# Side-chain swaps in a nanobody against an archaeal NEW3 domain

The target is the NPCBM-associated NEW3 domain of alpha-galactosidase, from Archaea.

Target sequence: MGIFDLFGKKEAPIEGKIYGIRIAVHPMRLTAYKSNAVTLTIDLSNNFTSSQLTSVIITLPKTLGFDQSALSNSKEIRLGDLAPGEVKNIKLDVWSIQRTKPGDYKLEVYVISHYRNYAYVLNEIKKEFRLRVV

Starting nanobody sequence: QVQLVESGGGLVQAGGSLRLSCAASGRTDGIVNMGWFRQAPGKERDIVAAISWRVGSTYYADSVKGRFTISRDNAKNTVYLQMNSLKPEDTAVYYCNARYREGDSPEIEGSWGQGTQVTVSS

This is the structural model for those sequences.
Amino acid sequence: MGIFDLFGKKEAPIEGKIYGIRIAVHPMRLTAYKSNAVTLTIDLSNNFTSSQLTSVIITLPKTLGFDQSALSNSKEIRLGDLAPGEVKNIKLDVWSIQRTKPGDYKLEVYVISHYRNYAYVLNEIKKEFRLRVV
Amino acid sequence: QVQLVESGGGLVQAGGSLRLSCAASGRTDGIVNMGWFRQAPGKERDIVAAISWRVGSTYYADSVKGRFTISRDNAKNTVYLQMNSLKPEDTAVYYCNARYREGDSPEIEGSWGQGTQVTVSS
């Protein structure tokens, strides 16, 4: 069984977040009105005392994409079971296109723990990250 | 809070079909997934099918793959379980489950329906 009692609420897990999450981009800014990319890095650790079946969902606002077409703006990454203390590093490109205007763009990163399968969510942590386009 | 109301259970002959419904009400904007569990006499409650809200991923237990289909109606906050080619071993109380976030809470909570009996006669 997982770390939670599925039939009712239980005592909260260890204080703090199940996952440690750090998000960074390099270079720090995208260029407006052209095809340009930054590398998005997500460092993820399982801070809980048991293995966690984990996935990550990244969503991008309009006119940004995971490739030069910017047609793909949502991505799911299935990481499998993470052992206690295990760390994962995720790297992926985020692209601007000719229609991308200057501004601050909100990226959303969801780190999700699951019960036995990726369709059933036990816990979900949402992180917002603002990416500057100049 | 999310409240769940199941319907559609009953008695059916082997080889027959039933469609279970589970309507969610209350603060439903935070739902992250819904699913169906079942509990047969003398057994523990176990997952049958699930559907995630964010990406629409589905899961089916091996014993029901190809026979059962989970689907959702986002406008009605309702999930369905279409059960085809029913077998006597599908006899159980079927429970709807929802996992959800209340407001801006960092925690995911769960709600269960009351259960609906499905009985499959040979």

Every structure and binding outcome here is a prediction from a modeled interface, not a measurement.

## CDR2 and the target's strands

Trial 1 makes the swap R54L in the binder's CDR2 (residues are numbered sequentially along each chain). The variant's predicted affinity is far lower than that of the parent sequence, meaning the best design so far. R54 lies against the target's I57 and Y110, hydrogen-bonds to Y110 and forms a salt bridge with E124. With leucine there, the model finds no reliable binding pose. Leucine offers neither charge nor a side-chain hydrogen bond, which may explain the loss.

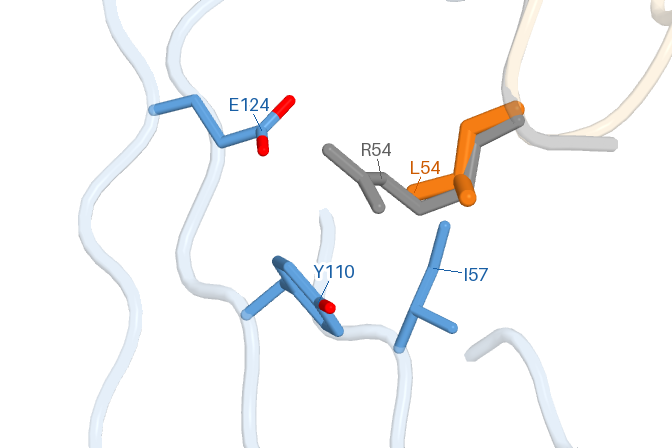
R54L is shown with the old side chain in gray, the new one in orange and the target's I57, Y110 and E124 in blue. Here and below, any dashes link polar atoms that lie close in one sampled model; the text counts only contacts that most of the models share.

Trial 2 tests S52A in the same loop. If this swap were made, binding would be expected to suffer severely. S52 rests against the target's A119, whereas the alanine variant cannot be placed with confidence. Only a hydroxyl is removed, and the contact with A119 does not explain so large an effect.

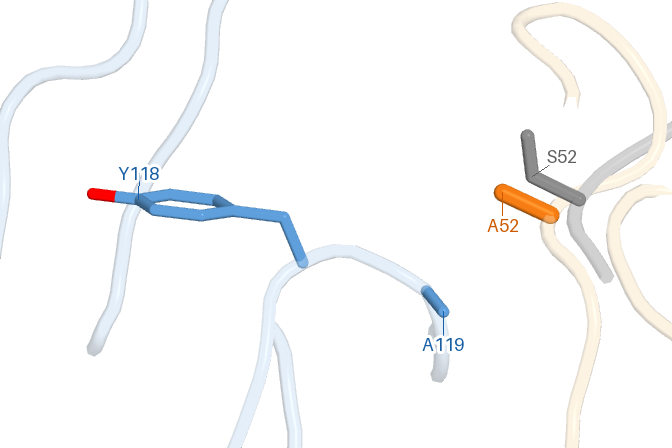
S52A appears beside the target's Y118 and A119.

Trial 3 combines R54S and V55I in CDR2 with I108N in CDR3. Against the parent sequence, the variant loses heavily on predicted affinity. Before the swaps, V55 touches the target's I57, and I108 lies along its L122, N123 and E124. Afterward, no convincing complex emerges. Serine probably cannot reach arginine's partners, and asparagine offers less nonpolar surface than isoleucine, but the effects cannot be separated.

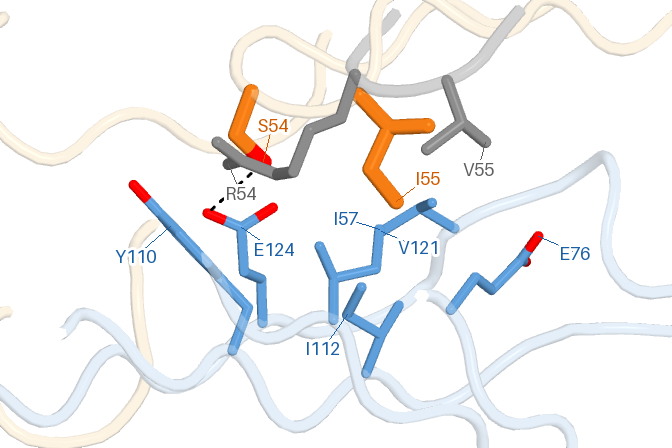
R54S and V55I are drawn with the target's I57, E76, Y110, I112, V121 and E124.

## CDR1 and the target loop around Y120

Trial 4 introduces N33T in CDR1. Here is what the swap does in the model: it raises affinity greatly. N33 packs against the target's Y120 and V121 and hydrogen-bonds to the backbone of V121. T33 keeps that packing but bonds to the backbone of the target's A119, while the binder's V55 gains contact with the target's E76. Threonine carries a hydroxyl and a methyl close to its main chain, a compact arrangement that may fit this loop more closely. The N33T variant becomes the parent sequence.

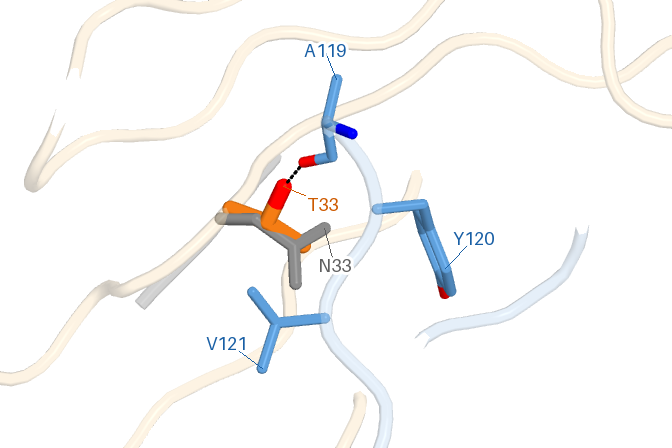
N33T is shown against the target's A119, Y120 and V121.

## CDR2 and CDR3 across the loop and strands

Trial 5 brings together R54Q and Y59F in CDR2 and N97P in CDR3. It seems from the prediction that this variant binds much less strongly than the parent sequence. In the parent, Y59 leans on the target's N117, and N97 both touches and hydrogen-bonds to the target's Y120. The variant's pose is uncertain. Glutamine removes the charge at 54, phenylalanine removes a hydroxyl, and proline constrains the backbone, so any of them could contribute.

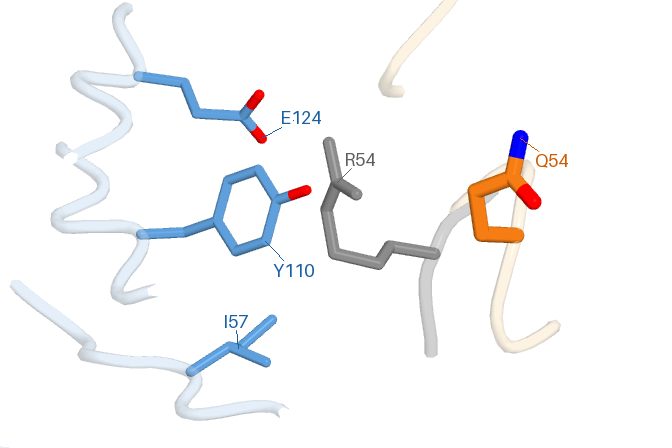
R54Q is shown near the target's I57, Y110 and E124, with the variant laid onto the parent's pose.

Trial 6 makes the swap S52F. Seemingly, the variant's computed affinity is about the same as that of the parent sequence. Where serine meets the target's A119, phenylalanine reaches its I57, H114 and Y118, and the binder shifts. The binder's V32, D46 and I47 gain contacts with the target's E124, Y120 and A119, respectively. However, T33 loses its hold on the target's A119 backbone and Y120, and F37 leaves the target's F7. The gains and losses appear to cancel, and the swap is not kept.

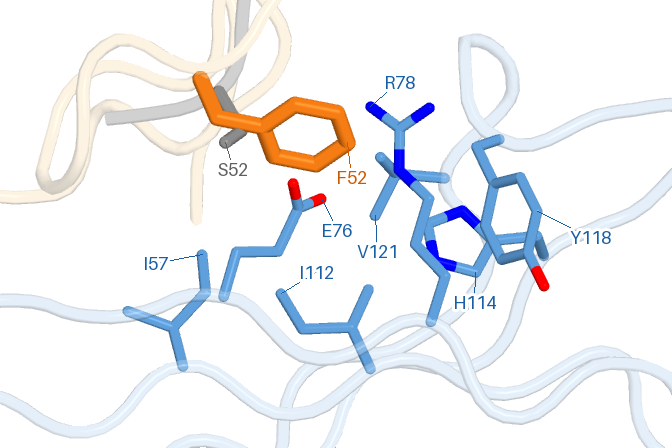
S52F is shown among target residues including I57, H114 and Y118, with the old binder laid onto the new pose.

Trial 7 tests R54F. If this swap were made, modeled binding would be badly compromised. No dependable pose replaces the one in which arginine engages the target's I57, Y110 and E124. An aromatic ring could in principle pack against the first two, but it cannot form a salt bridge with glutamate. As with leucine, nonpolar bulk seems a poor substitute.

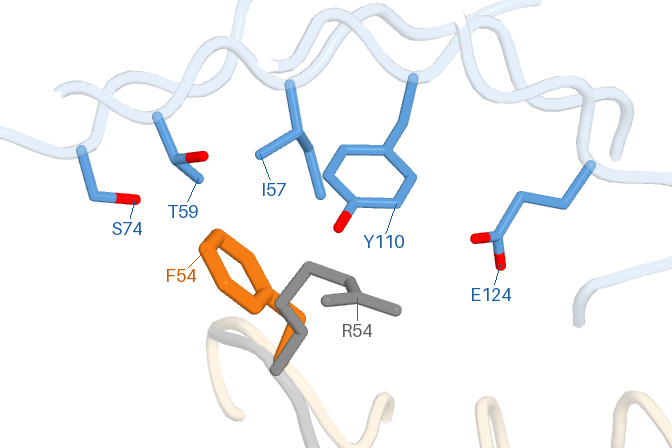
R54F appears with the target's I57, T59, S74, Y110 and E124.

Trial 8 introduces A50L in CDR2. Against the parent sequence, this variant loses by a wide margin on predicted affinity. A50 touches the target's A119 and Y120, while L50 touches only Y120. The binder's T33 and F37 both lose contact with that tyrosine, and D46 loses its salt bridge to the target's R116. New hydrogen bonds from S57 and R99 to the target's E76 and Y120, respectively, do not compensate. The larger side chain probably crowds the loop away from neighboring binder residues.

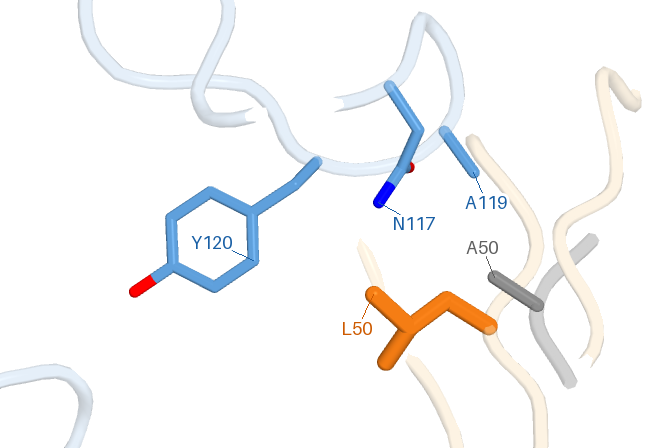
A50L is drawn beside the target's N117, A119 and Y120.

## The binder surface around the target's N117 to E124

Trial 9 makes the CDR1 swap T33A. Its predicted effect is to lower affinity sharply. T33 bonds to the target's A119 backbone and packs against its Y120 and V121, but the alanine variant has no well-defined placement. Alanine is probably too small to supply the same packing, and it has no hydroxyl to offer.

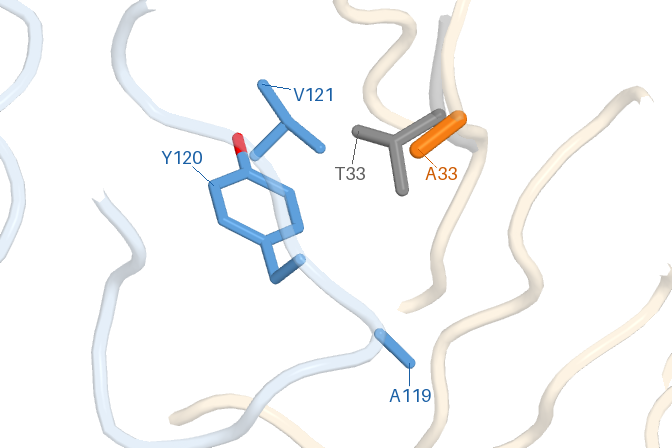
T33A is shown with the target's A119, Y120 and V121, with the variant superimposed on the parent's pose.

Trial 10 combines R54G, Y59R and N97D. In the model, this variant seems to bind far less strongly than the parent sequence. The original residues engage the target's I57, Y110, N117, Y120 and E124, and the new contacts cannot be assigned reliably. Glycine removes the side chain at 54 altogether, while the other swaps put charges where neutral residues meet the target loop. Their separate costs are unknown.

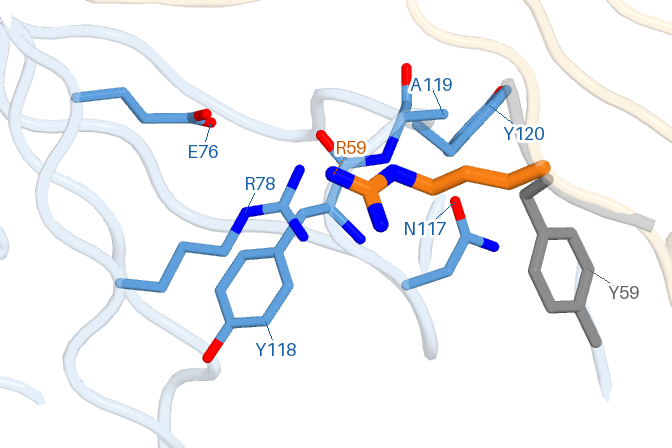
Y59R is laid onto the parent's pose near target residues including E76, R78, N117 and A119.

Trial 11 pairs N97F with R99I in CDR3. Compared with that of the parent sequence, the variant's predicted affinity is much lower. N97 hydrogen-bonds to the target's Y120, while R99 lies against the target's Y120 and L122 and bonds to the backbone of V121 and L122. The variant yields no trustworthy pose. Neither new side chain can make those bonds, which suggests that even a hydrophobic stretch of target needs partners for its polar groups.

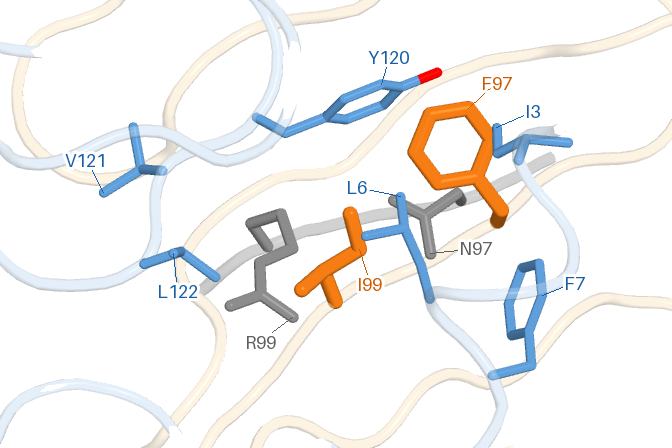
N97F and R99I appear with the target's I3, L6, F7, Y120, V121 and L122.

Trial 12 tests S52L with R54T. If both swaps were made, binding would be expected to weaken greatly. The parent uses S52 to touch the target's A119 and R54 to span its I57, Y110 and E124, but the variant's placement is unresolved. Losing arginine could be enough to explain this, so the trial says little about leucine at 52.

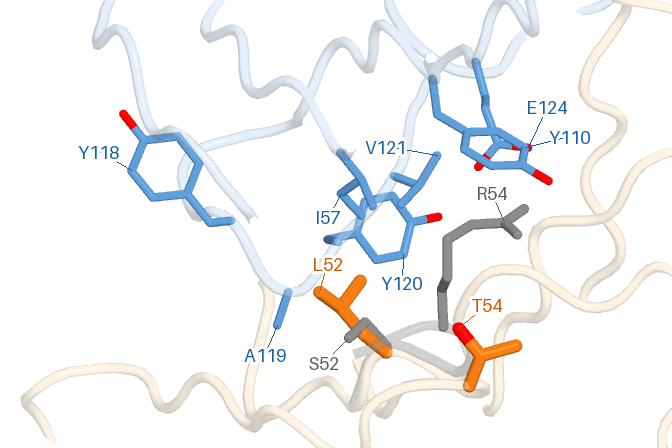
S52L and R54T are laid onto the parent's pose among target residues including I57, Y110, A119 and E124.

Trial 13 introduces T33V. Against the parent sequence, the variant falls far behind on computed affinity. Valine has nearly the shape of threonine, with a methyl replacing the hydroxyl. The bond to the target's A119 backbone disappears, and V33 only grazes A119 and V121 in a shifted pose. The binder's A50, S52 and S57 lose contacts with the target's Y120, A119 and R78, respectively, although new ones form with the target's E76, N117 and E124. A side chain this short apparently needs a hydrogen bond to stay seated on the loop.

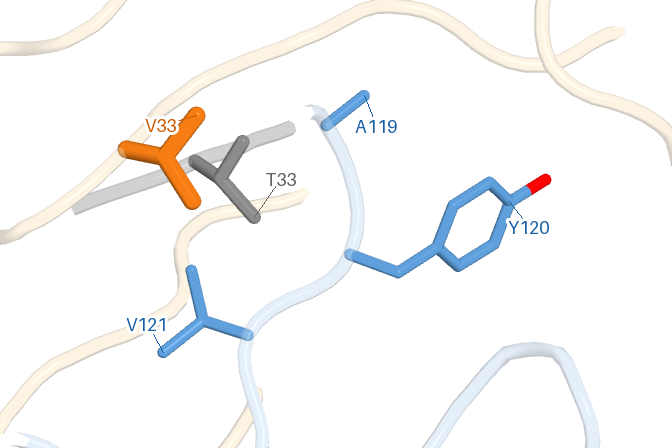
T33V is shown next to the target's A119, Y120 and V121.

Trial 14 combines S52F with R99V. Here is what the pair does to predicted affinity: it lowers it steeply. In the parent, S52 meets the target's A119, and R99 bonds to the backbone of its V121 and L122. The variant settles into no credible complex. Because S52F alone is about neutral in this parent, suspicion falls on valine, whose side chain cannot hydrogen-bond, or on the combination.

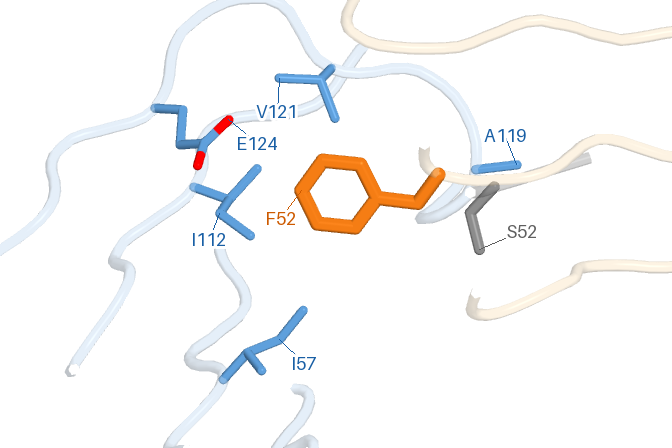
S52F is drawn with the target's I57, I112, A119, V121 and E124.

Trial 15 pairs T33L with R99Q. It seems from the model that this variant binds more strongly than the parent sequence. L33 gives up threonine's hydrogen bond and packs against the target's A119 and V121. Q99 touches the target's I3 and bonds to the backbone of A119 and V121, where arginine bonds to V121 and L122.

The pose shifts, bringing V32 and R54 against the target's E124 and I47 against its A119. Meanwhile D46, A50 and S52 lose their respective contacts with the target's R116, Y120 and A119. Plausibly, leucine reaches farther than valine to supply packing while glutamine takes over the bond to A119, though neither swap is tested alone. Both are carried into the parent sequence.

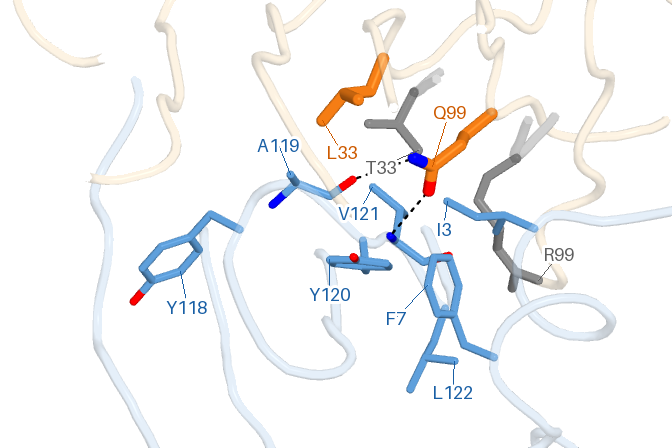
T33L and R99Q appear with the target's I3, F7 and Y118 through L122.

## Around the target's R78 and the edges of the site

Trial 16 makes the swaps V32K, T58Y and Q99Y, one in each CDR. The variant's modeled affinity is seemingly far below that of the parent sequence. In the parent, V32 touches the target's V121 and E124, the T58 backbone bonds to the target's R78, and Q99 holds the target loop's backbone. No reliable pose remains after the swaps. Lysine or either bulky tyrosine may fit poorly, but the trial cannot show which.

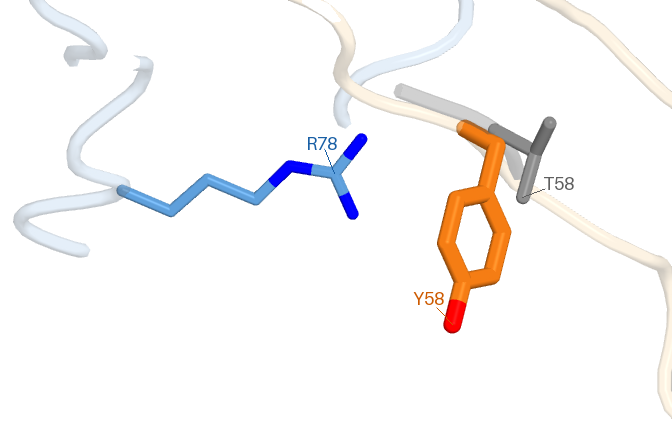
T58Y is shown beside the target's R78, with the variant laid onto the parent's pose.

Trial 17 combines S52F and T58A in CDR2 with G110Q in CDR3. If these swaps were made, binding would be expected to improve. S52 now only brushes the target's I57, whereas F52 nestles against its I57, E76, H114 and Y118. A58 keeps the bond to the target's R78, which uses the binder's backbone. G110 scarcely reaches the target's N-terminus, while Q110 hydrogen-bonds to the target's Y115.

Elsewhere, D46 gains a hydrogen bond to the target's Y120, while F37, A50 and R54 lose packing with the target's F7, A119 and I57, respectively. The ring's packing and the new polar contacts may both help, but no swap earns the credit alone. All three are kept.

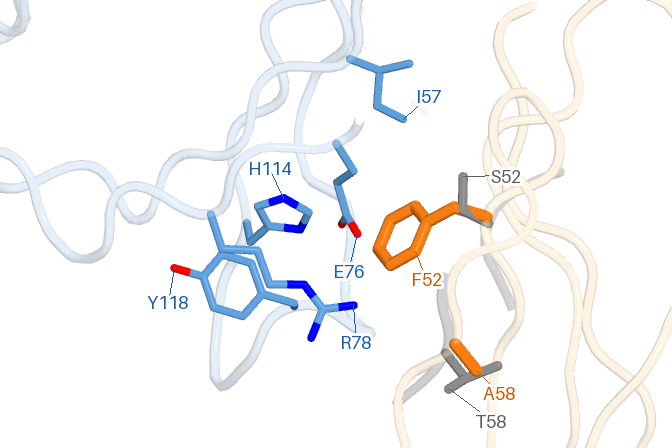
S52F and T58A are drawn with the target's I57, E76, R78, H114 and Y118.

## The whole interface

The best design comes from trial 17. It differs from the start by N33L, S52F, T58A, R99Q and G110Q, and it is predicted to bind far more strongly.

Final sequence: QVQLVESGGGLVQAGGSLRLSCAASGRTDGIVLMGWFRQAPGKERDIVAAIFWRVGSAYYADSVKGRFTISRDNAKNTVYLQMNSLKPEDTAVYYCNAQYREGDSPEIEQSWGQGTQVTVSS

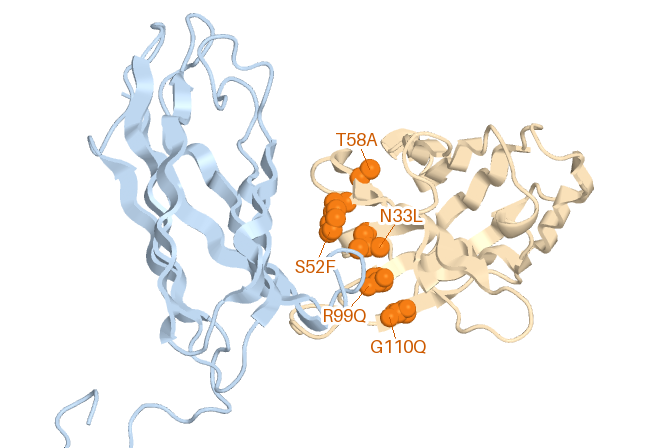
The final complex shows the target in pale blue, the binder in pale orange and the side chains that differ from the start as orange spheres.

The predictions favor a binder that holds the target's A119 to V121 loop through both nonpolar packing and hydrogen bonds to its backbone. Threonine at binder position 33 serves alongside R99, and leucine paired with Q99 does better. The framework's F37, D46 and I47 surround the target's Y120, and nearby position 50 favors a small side chain.

On the target's strands, the models favor arginine at binder position 54, reaching Y110 and E124, with the binder's R101 also pairing with that glutamate. Phenylalanine at 52 fits against the target's I57, H114 and Y118, although it ties when tested alone and gains only with A58 and Q110 in the L33/Q99 background.

The predictions argue against replacing R54, putting leucine at 50, trimming 52 to alanine, or using alanine or valine at 33. They also disfavor hydrophobic or aromatic replacements at 97 and 99, though that evidence comes only from combined swaps.